Side-chain requirements for a minibinder against a Xenorhabdus bacteriophage protein

The target is a bacteriophage protein from Xenorhabdus, or possibly one domain of it. Its binding site combines a helical face with neighbouring strands and loops.

Target sequence: MGKYIVGYDGVDENNLVLVSTQISLDIDVSTLASASDFLTVLENNALIHAKGLYDGDGVTRIANVRIYQL

Starting minibinder, 78 residues: SVSSLDKLRVGAMIADKLEKNVGVPMEKVIRFILAYANREVESEVEAAEEVLKSLVDSGIITEEQAKKTLEEVKKELN

Co-folded model of the target and the binder:
């Protein structure tokens, strides 16, 4: 079980920064089939969180991602 | 310039190929990928080269393994 801090921006379709935030995630890499799955889990959780902060409208992607493993 | 997500995706591609072809646990490679997400690179190929060089310098893979992996990554990026 790994602990990750993900700092990032939630952006619109034109890369306009709508929100800057971070989340902490517990991800057990040993349960994943691939490193691509690891990034999908991380990206999906980050996107959902940012959409929640900005009313879910406008935020379509994440950007400027920084990841720290504890 | 190359976005942080594009760098991470290239890194994940490397990790998956190394686990399949060499047997390196992807958890070891993921740590290197995270360290390189913040680095400025001119292309996805350059991002791959930097991650692979770091893995060679750390003794995790050989230069031959890195060269083969880079060739596979280049094909997939095209």
């Amino acid at each position: 079980m790994g602990k990750y801090i993900v700092g990032y921006d939630g952006v619109d379709e034109n890369n306009l920064v709508l929100v800057s935030t971070q989340i902490s995630l517990d991800i057990d890499v040993s349960t994943l089939a691939s490193a691509s799955d690891f990034l999908t889990v991380l990206e999906n959780n980050a996107l959902i969180h940012a959409k929640g902060l900005y009313d879910g409208d406008g935020v379509t992607r994440i950007a400027n991602v920084r990841i720290y493993q504890l | 310039s190359v976005s942080s997500l594009d760098k991470l995706r290239v890194g994940a591609m490397i990790a998956d190929k190394l686990e399949k072809n060499v047997g390196v646990p992807m958890e070891k490679v993921i740590r290197f990928i995270l360290a390189y997400a913040n680095r400025e690179v001119e292309s996805e190929v350059e991002a791959a080269e930097e991650v692979l060089k770091s893995l060679v310098d750390s003794g995790i893979i050989t230069e031959e393994q890195a060269k083969k992996t880079l060739e596979e990554v280049k094909k997939e990026l095209n």

The binder's first helix initially meets the target around Ala35, Leu39 and Val65, and its second runs from target Val29 across to Arg66. All structures and binding effects described here are predicted by computation, and none has been measured. Each design edits the current lead, meaning the best design so far.

Isoleucine 30 to serine on the binder sends predicted binding far below that of the starting design. Ile30, in the second helix, touches target Val29, Ala35 and Phe38, whereas the serine variant cannot be placed reliably. A small polar group is probably a poor cover for this hydrophobic patch.

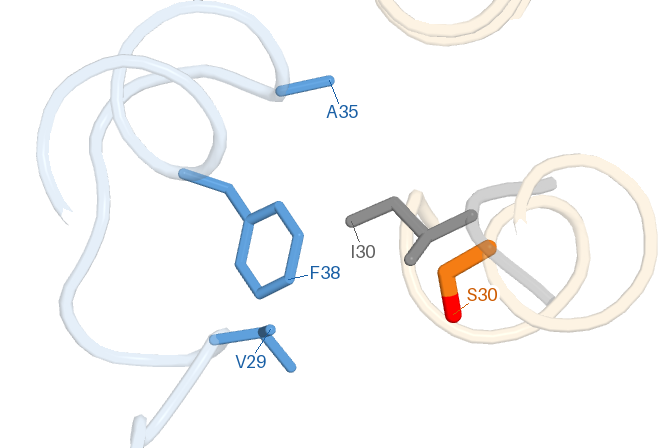
Isoleucine 30 to serine, with the old side chain gray, the new one orange, and target Val29, Ala35 and Phe38 blue. In every panel, a dashed line is a polar contact in that particular model; the text counts only contacts that most of the models share.

The mutant combining alanine 12 to valine with arginine 31 to proline looks like a predicted improvement and becomes the current lead. Val12 keeps alanine's contacts with target Ala35 and Leu39 and adds Ser36, while position 31 only grazes target Gln69 either way. Binder Asp16 loses target Ser34, and binder Ile30 loses Ala35. Snugger filling by valine is plausible, but neither edit is tested alone.

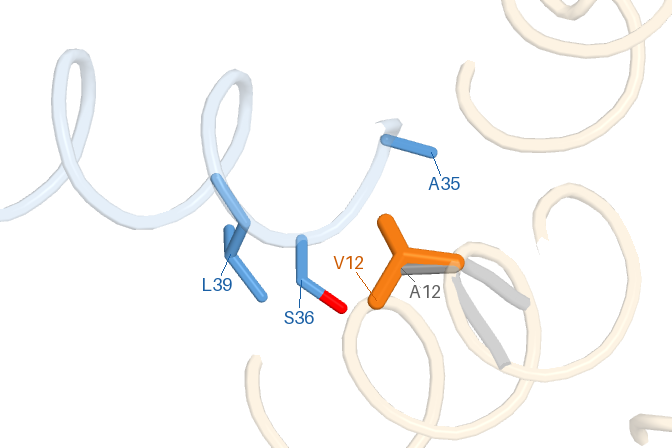
Alanine 12 to valine, beside target Ala35, Ser36 and Leu39.

With isoleucine 30 to leucine and leucine 34 to isoleucine, predicted affinity comes out about even with the current lead, which stays. Leu30 still meets target Val29 and Phe38, and Ile34 adds target Phe38 and Tyr68 to Tyr4 and Ile67. The wider contact brings no evident net benefit.

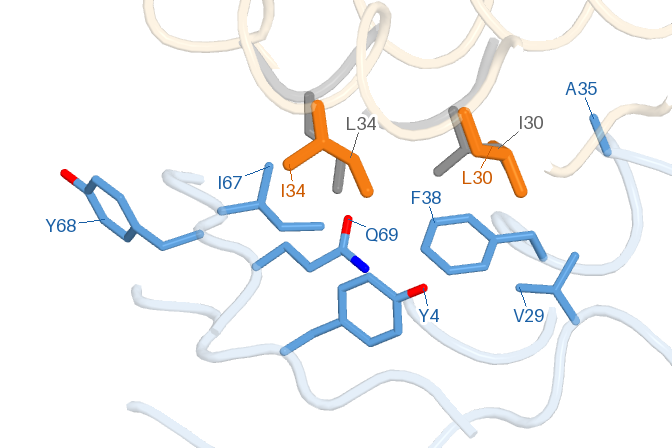
Isoleucine 30 to leucine and leucine 34 to isoleucine, near target Tyr4, Val29, Phe38 and Ile67.

Leucine 5 to phenylalanine lowers predicted binding sharply. Leu5, early in the first helix, lies against target Glu43, Ile62 and Val65. The ring keeps Glu43 and reaches Leu39 but abandons the other two, suggesting that it cannot settle where leucine fits.

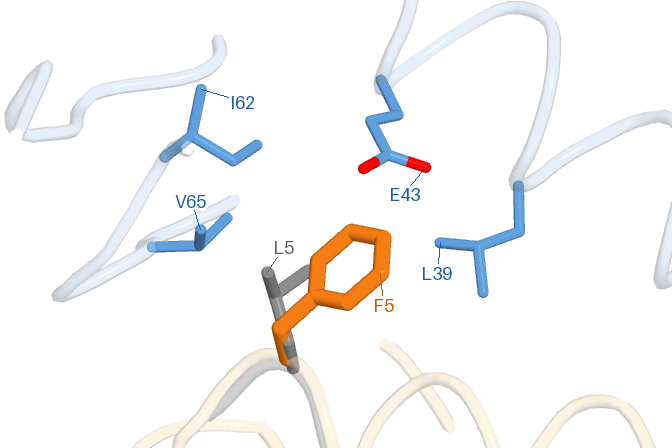
Leucine 5 to phenylalanine, with target Leu39, Glu43, Ile62 and Val65.

Aspartate 16 to glutamate with glutamate 27 to aspartate looks like a large step backward in the predictions. Binder Asp16 hydrogen-bonds to the backbone of target Ala35 and Ser36 and to the Ser36 side chain, as suits a carboxylate at the start of a helix. Glu16 retains only the Ser36 bonds, while Asp27 still touches target Val29. Glutamate's extra length may spoil the geometry, though the edits are not separated.

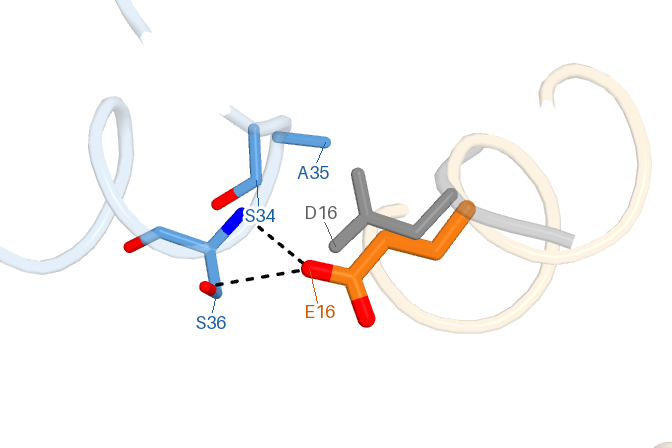
Aspartate 16 to glutamate, beside target Ser34, Ala35 and Ser36.

The modelled affinity of the variant with leucine 5 to isoleucine and leucine 34 to tyrosine falls far behind the current lead. Tyr34 gains a hydrogen bond to target Gln69, but Ile5 loses target Ile62 and Val65, and binder Leu8 also leaves Val65. The losses echo those with Phe5, although tyrosine's bulk may contribute.

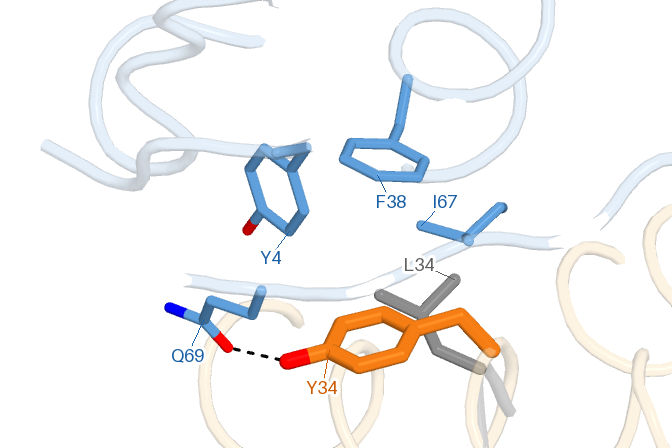
Leucine 34 to tyrosine, with target Tyr4, Phe38, Ile67 and Gln69.

Valine 12 to phenylalanine with lysine 67 to arginine takes expected binding steeply down. Phe12 keeps target Ala35 but trades Ser36 and Leu39 for Phe38. Binder position 67, in the fourth helix, has no lasting target contact either way, so an oversized ring at 12 is the likelier cause.

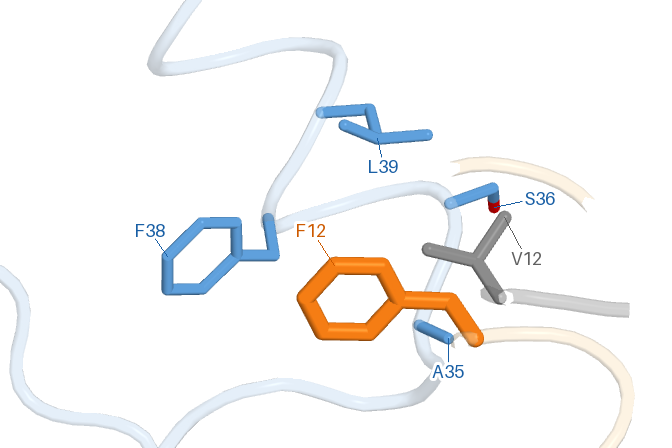
Valine 12 to phenylalanine, with target Ala35, Ser36, Phe38 and Leu39.

The mutant pairing leucine 34 to isoleucine with valine 51 to leucine appears to improve predicted binding, and both edits are carried forward. Ile34 keeps target Tyr4 and Ile67 and adds Phe38, Tyr68 and Gln69. Binder Asn38 gains a hydrogen bond to the target Ile67 backbone, while binder Leu8 loses Val65. Leu51, in the third helix, makes no stable target contact. Since Ile34 gave no gain alongside Leu30, its accompanying edit seems to matter.

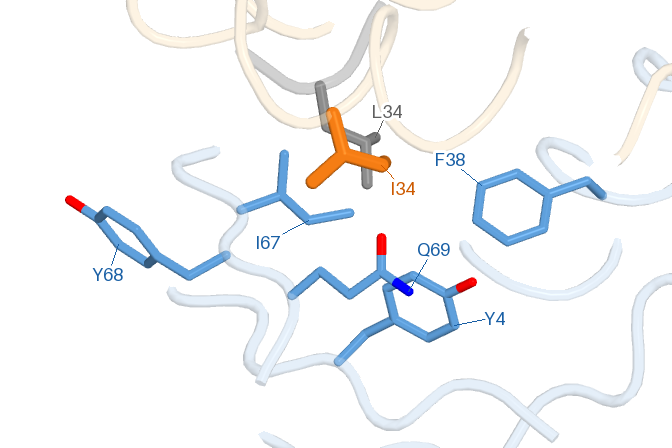
Leucine 34 to isoleucine, among target Tyr4, Phe38, Ile67, Tyr68 and Gln69.

The computed affinity of the methionine 26 to histidine variant comes out roughly level with the current lead, so methionine stays. Met26, in the second helix, rests on target Val29, Leu32, Ser34 and Ala35. Histidine instead hydrogen-bonds to the backbone of the first two and touches target Ala33 through Ala35. Polar bonds apparently compensate for lost hydrophobic contact.

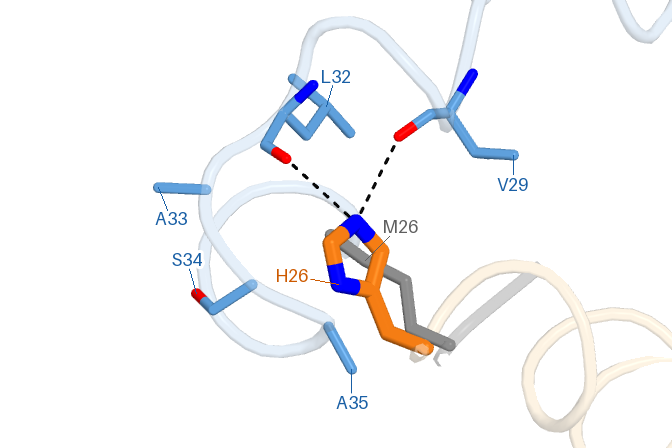
Methionine 26 to histidine, with target Val29 and Leu32 through Ala35.

Serine 4 to leucine with glutamate 27 to alanine reduces predicted binding. Leu4 touches target Val65, Arg66 and Ile67 but lacks the hydrogen bond that serine makes to the Val65 backbone. Ala27 scarcely reaches target Val29, and binder Asn38 loses target Arg66. Either edit could be responsible.

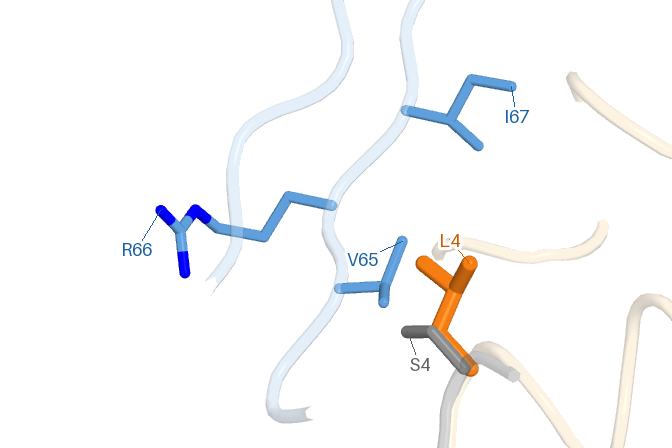
Serine 4 to leucine, beside target Val65, Arg66 and Ile67.

Aspartate 16 to tyrosine with isoleucine 30 to leucine looks like a major predicted setback. No dependable bound arrangement emerges. Because Leu30 was tolerated in an earlier pairing, suspicion falls on replacing the compact carboxylate at target Ala35 and Ser36 with a bulky ring.

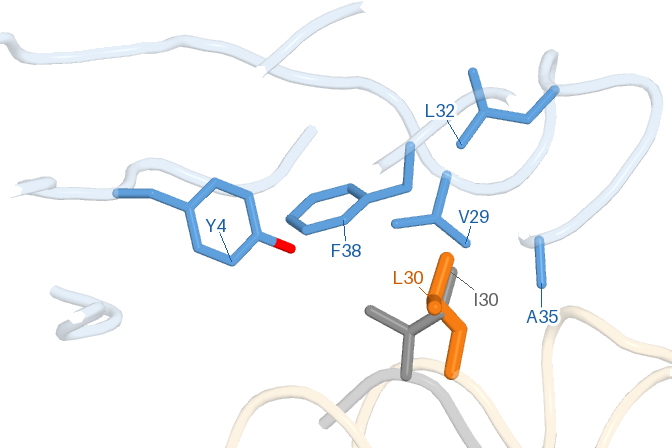
Isoleucine 30 to leucine, near target Val29, Ala35 and Phe38.

With methionine 26 to leucine and glutamate 27 to isoleucine, expected affinity comes out behind the current lead. Ile27 preserves contact with target Val29, but Leu26 loses target Val29 and Leu32, perhaps for want of methionine's reach. Binder Asp16 also loses its bond to the target Ser36 side chain, and binder Ile34 parts from Tyr68 and Gln69.

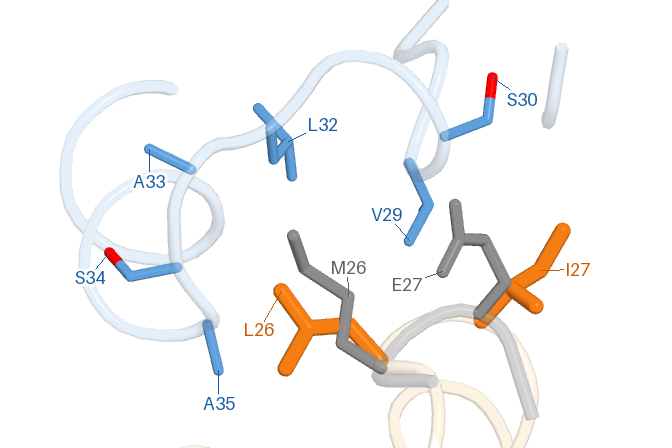
Methionine 26 to leucine and glutamate 27 to isoleucine, near target Val29, Leu32, Ser34 and Ala35.

Valine 41 to phenylalanine raises predicted binding, and this design becomes the current lead. Neither side chain, in a binder loop, holds a contact with the target. Elsewhere, binder Ser4 gains a hydrogen bond to the target Asn64 backbone, Leu8 regains target Val65, and Ile34 gives up target Phe38, Tyr68 and Gln69. The effect is presumably indirect, perhaps a shift in how the helices sit.

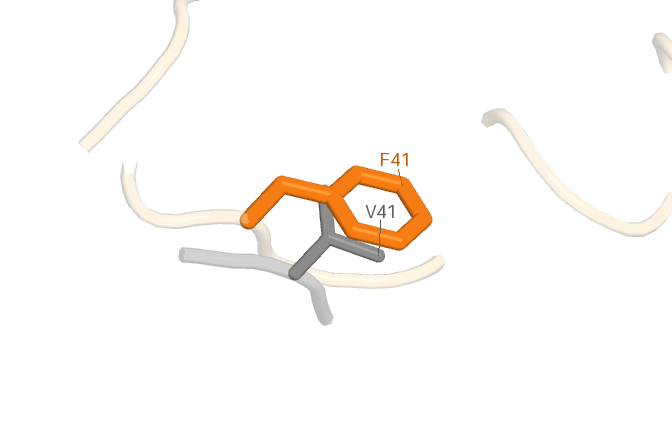
Valine 41 to phenylalanine, with no target residue near enough to draw.

The mutant with leucine 8 to glutamate and aspartate 16 to serine looks far poorer in the predictions, which find no convincing placement for it. Glu8 brings charge to hydrophobic target Leu39, Val65 and Ile67, while Ser16 removes the carboxylate that bonds to target Ala35 and Ser36. Both are plausible causes.

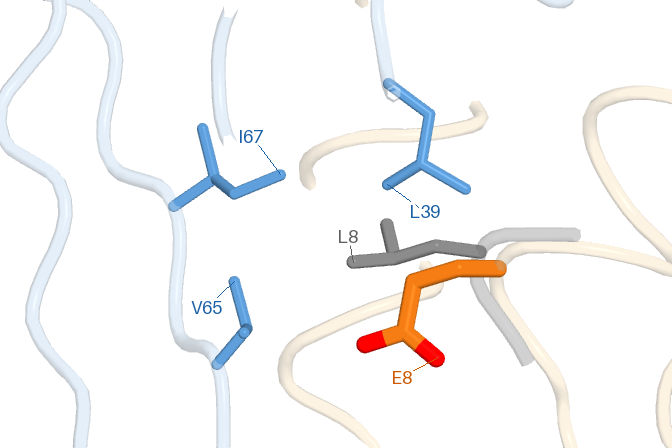
Leucine 8 to glutamate, with target Leu39, Val65 and Ile67.

The predicted affinity of the variant with serine 4 to arginine and leucine 8 to alanine trails the current lead by a wide margin. Arg4 finds no stable partner, forfeiting the backbone bonds to target Asn64 and Val65. Ala8 retains only target Leu39, and binder Leu5 loses target Ile62. Together the edits seem to loosen this end of the first helix.

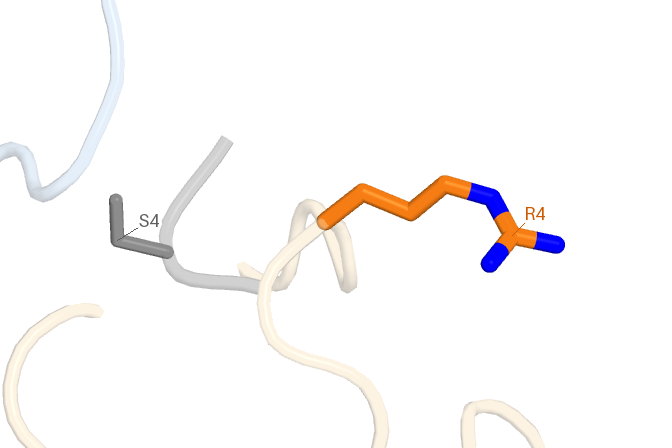
Serine 4 to arginine, with the old binder laid onto the new pose and no target residue near enough to draw.

Isoleucine 34 to tryptophan cuts modelled binding severely. Tryptophan keeps target Tyr4 and Ile67 and adds Phe38, but binder Asn38 loses its hydrogen bond to the target Ile67 backbone. The large ring may prop the second helix away from the strand.

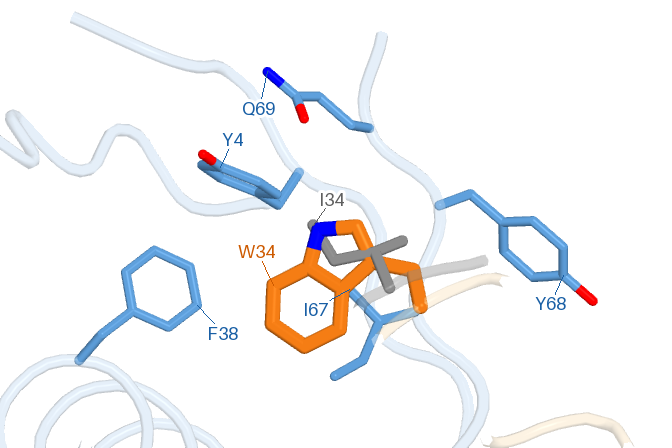
Isoleucine 34 to tryptophan, near target Tyr4, Phe38 and Ile67.

Proline 31 to arginine with glutamate 44 to lysine looks like no real change in predicted binding, and neither is kept. Position 31 still only brushes target Gln69, and position 44, in the third helix, has no persistent target contact. Added contacts at binder Leu5, Ile30 and Ile34 bring no clear gain. Restoring arginine at little apparent cost suggests that Val12 mattered more in the earlier pair.

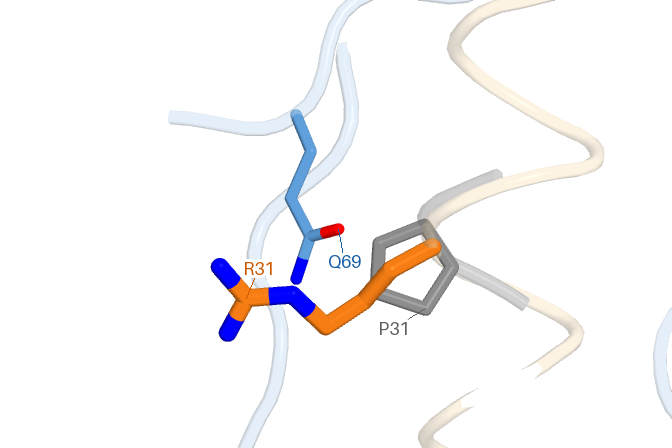
Proline 31 to arginine, beside target Gln69.

The best design overall carries Val12, Pro31, Ile34, Phe41 and Leu51. It is predicted to bind far better than the start, with a confidently modelled interface.

Final sequence: SVSSLDKLRVGVMIADKLEKNVGVPMEKVIPFIIAYANREFESEVEAAEELLKSLVDSGIITEEQAKKTLEEVKKELN

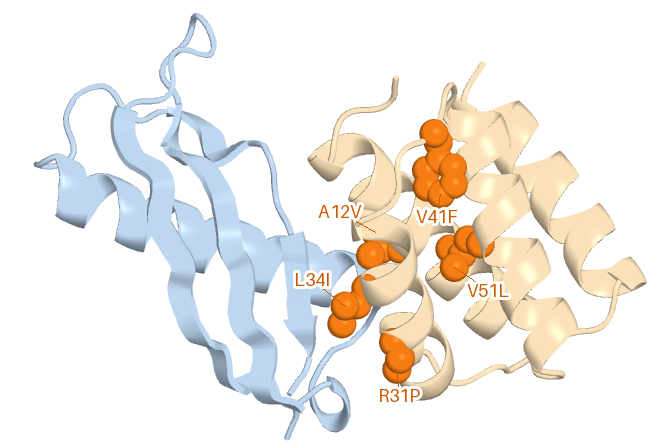
The final complex, with the target pale blue, the binder pale orange, and side chains that differ from the start as orange spheres.

The predictions favor a binder with medium-sized aliphatic side chains at the centre of its interface. On the first helix, Leu5 meets target Ile62, Leu8 covers target Leu39, Val65 and Ile67, and Val12 fits against target Ala35, Ser36 and Leu39. On the second, Ile30 covers target Val29 and Phe38, and Ile34 meets target Tyr4 and Ile67. Binder position 26 accepts methionine or histidine, both of which reach target Val29 and Leu32.

Around this centre, the favored design keeps short polar side chains bonded to the target backbone: Ser4 to Asn64 and Val65, Asp16 to Ala35 and Ser36, and Asn38 to Ile67. Binder Arg9 forms a salt bridge with target Glu43, although neither it nor Asn38 is tested by an edit. Phe41 improves predicted binding from outside the contact surface. The predictions disfavor phenylalanine at binder position 5, serine at 30 and tryptophan at 34. On the weaker evidence of paired edits, they also discourage a ring at 12, a charged or tiny residue at 8, and replacing Ser4 or Asp16.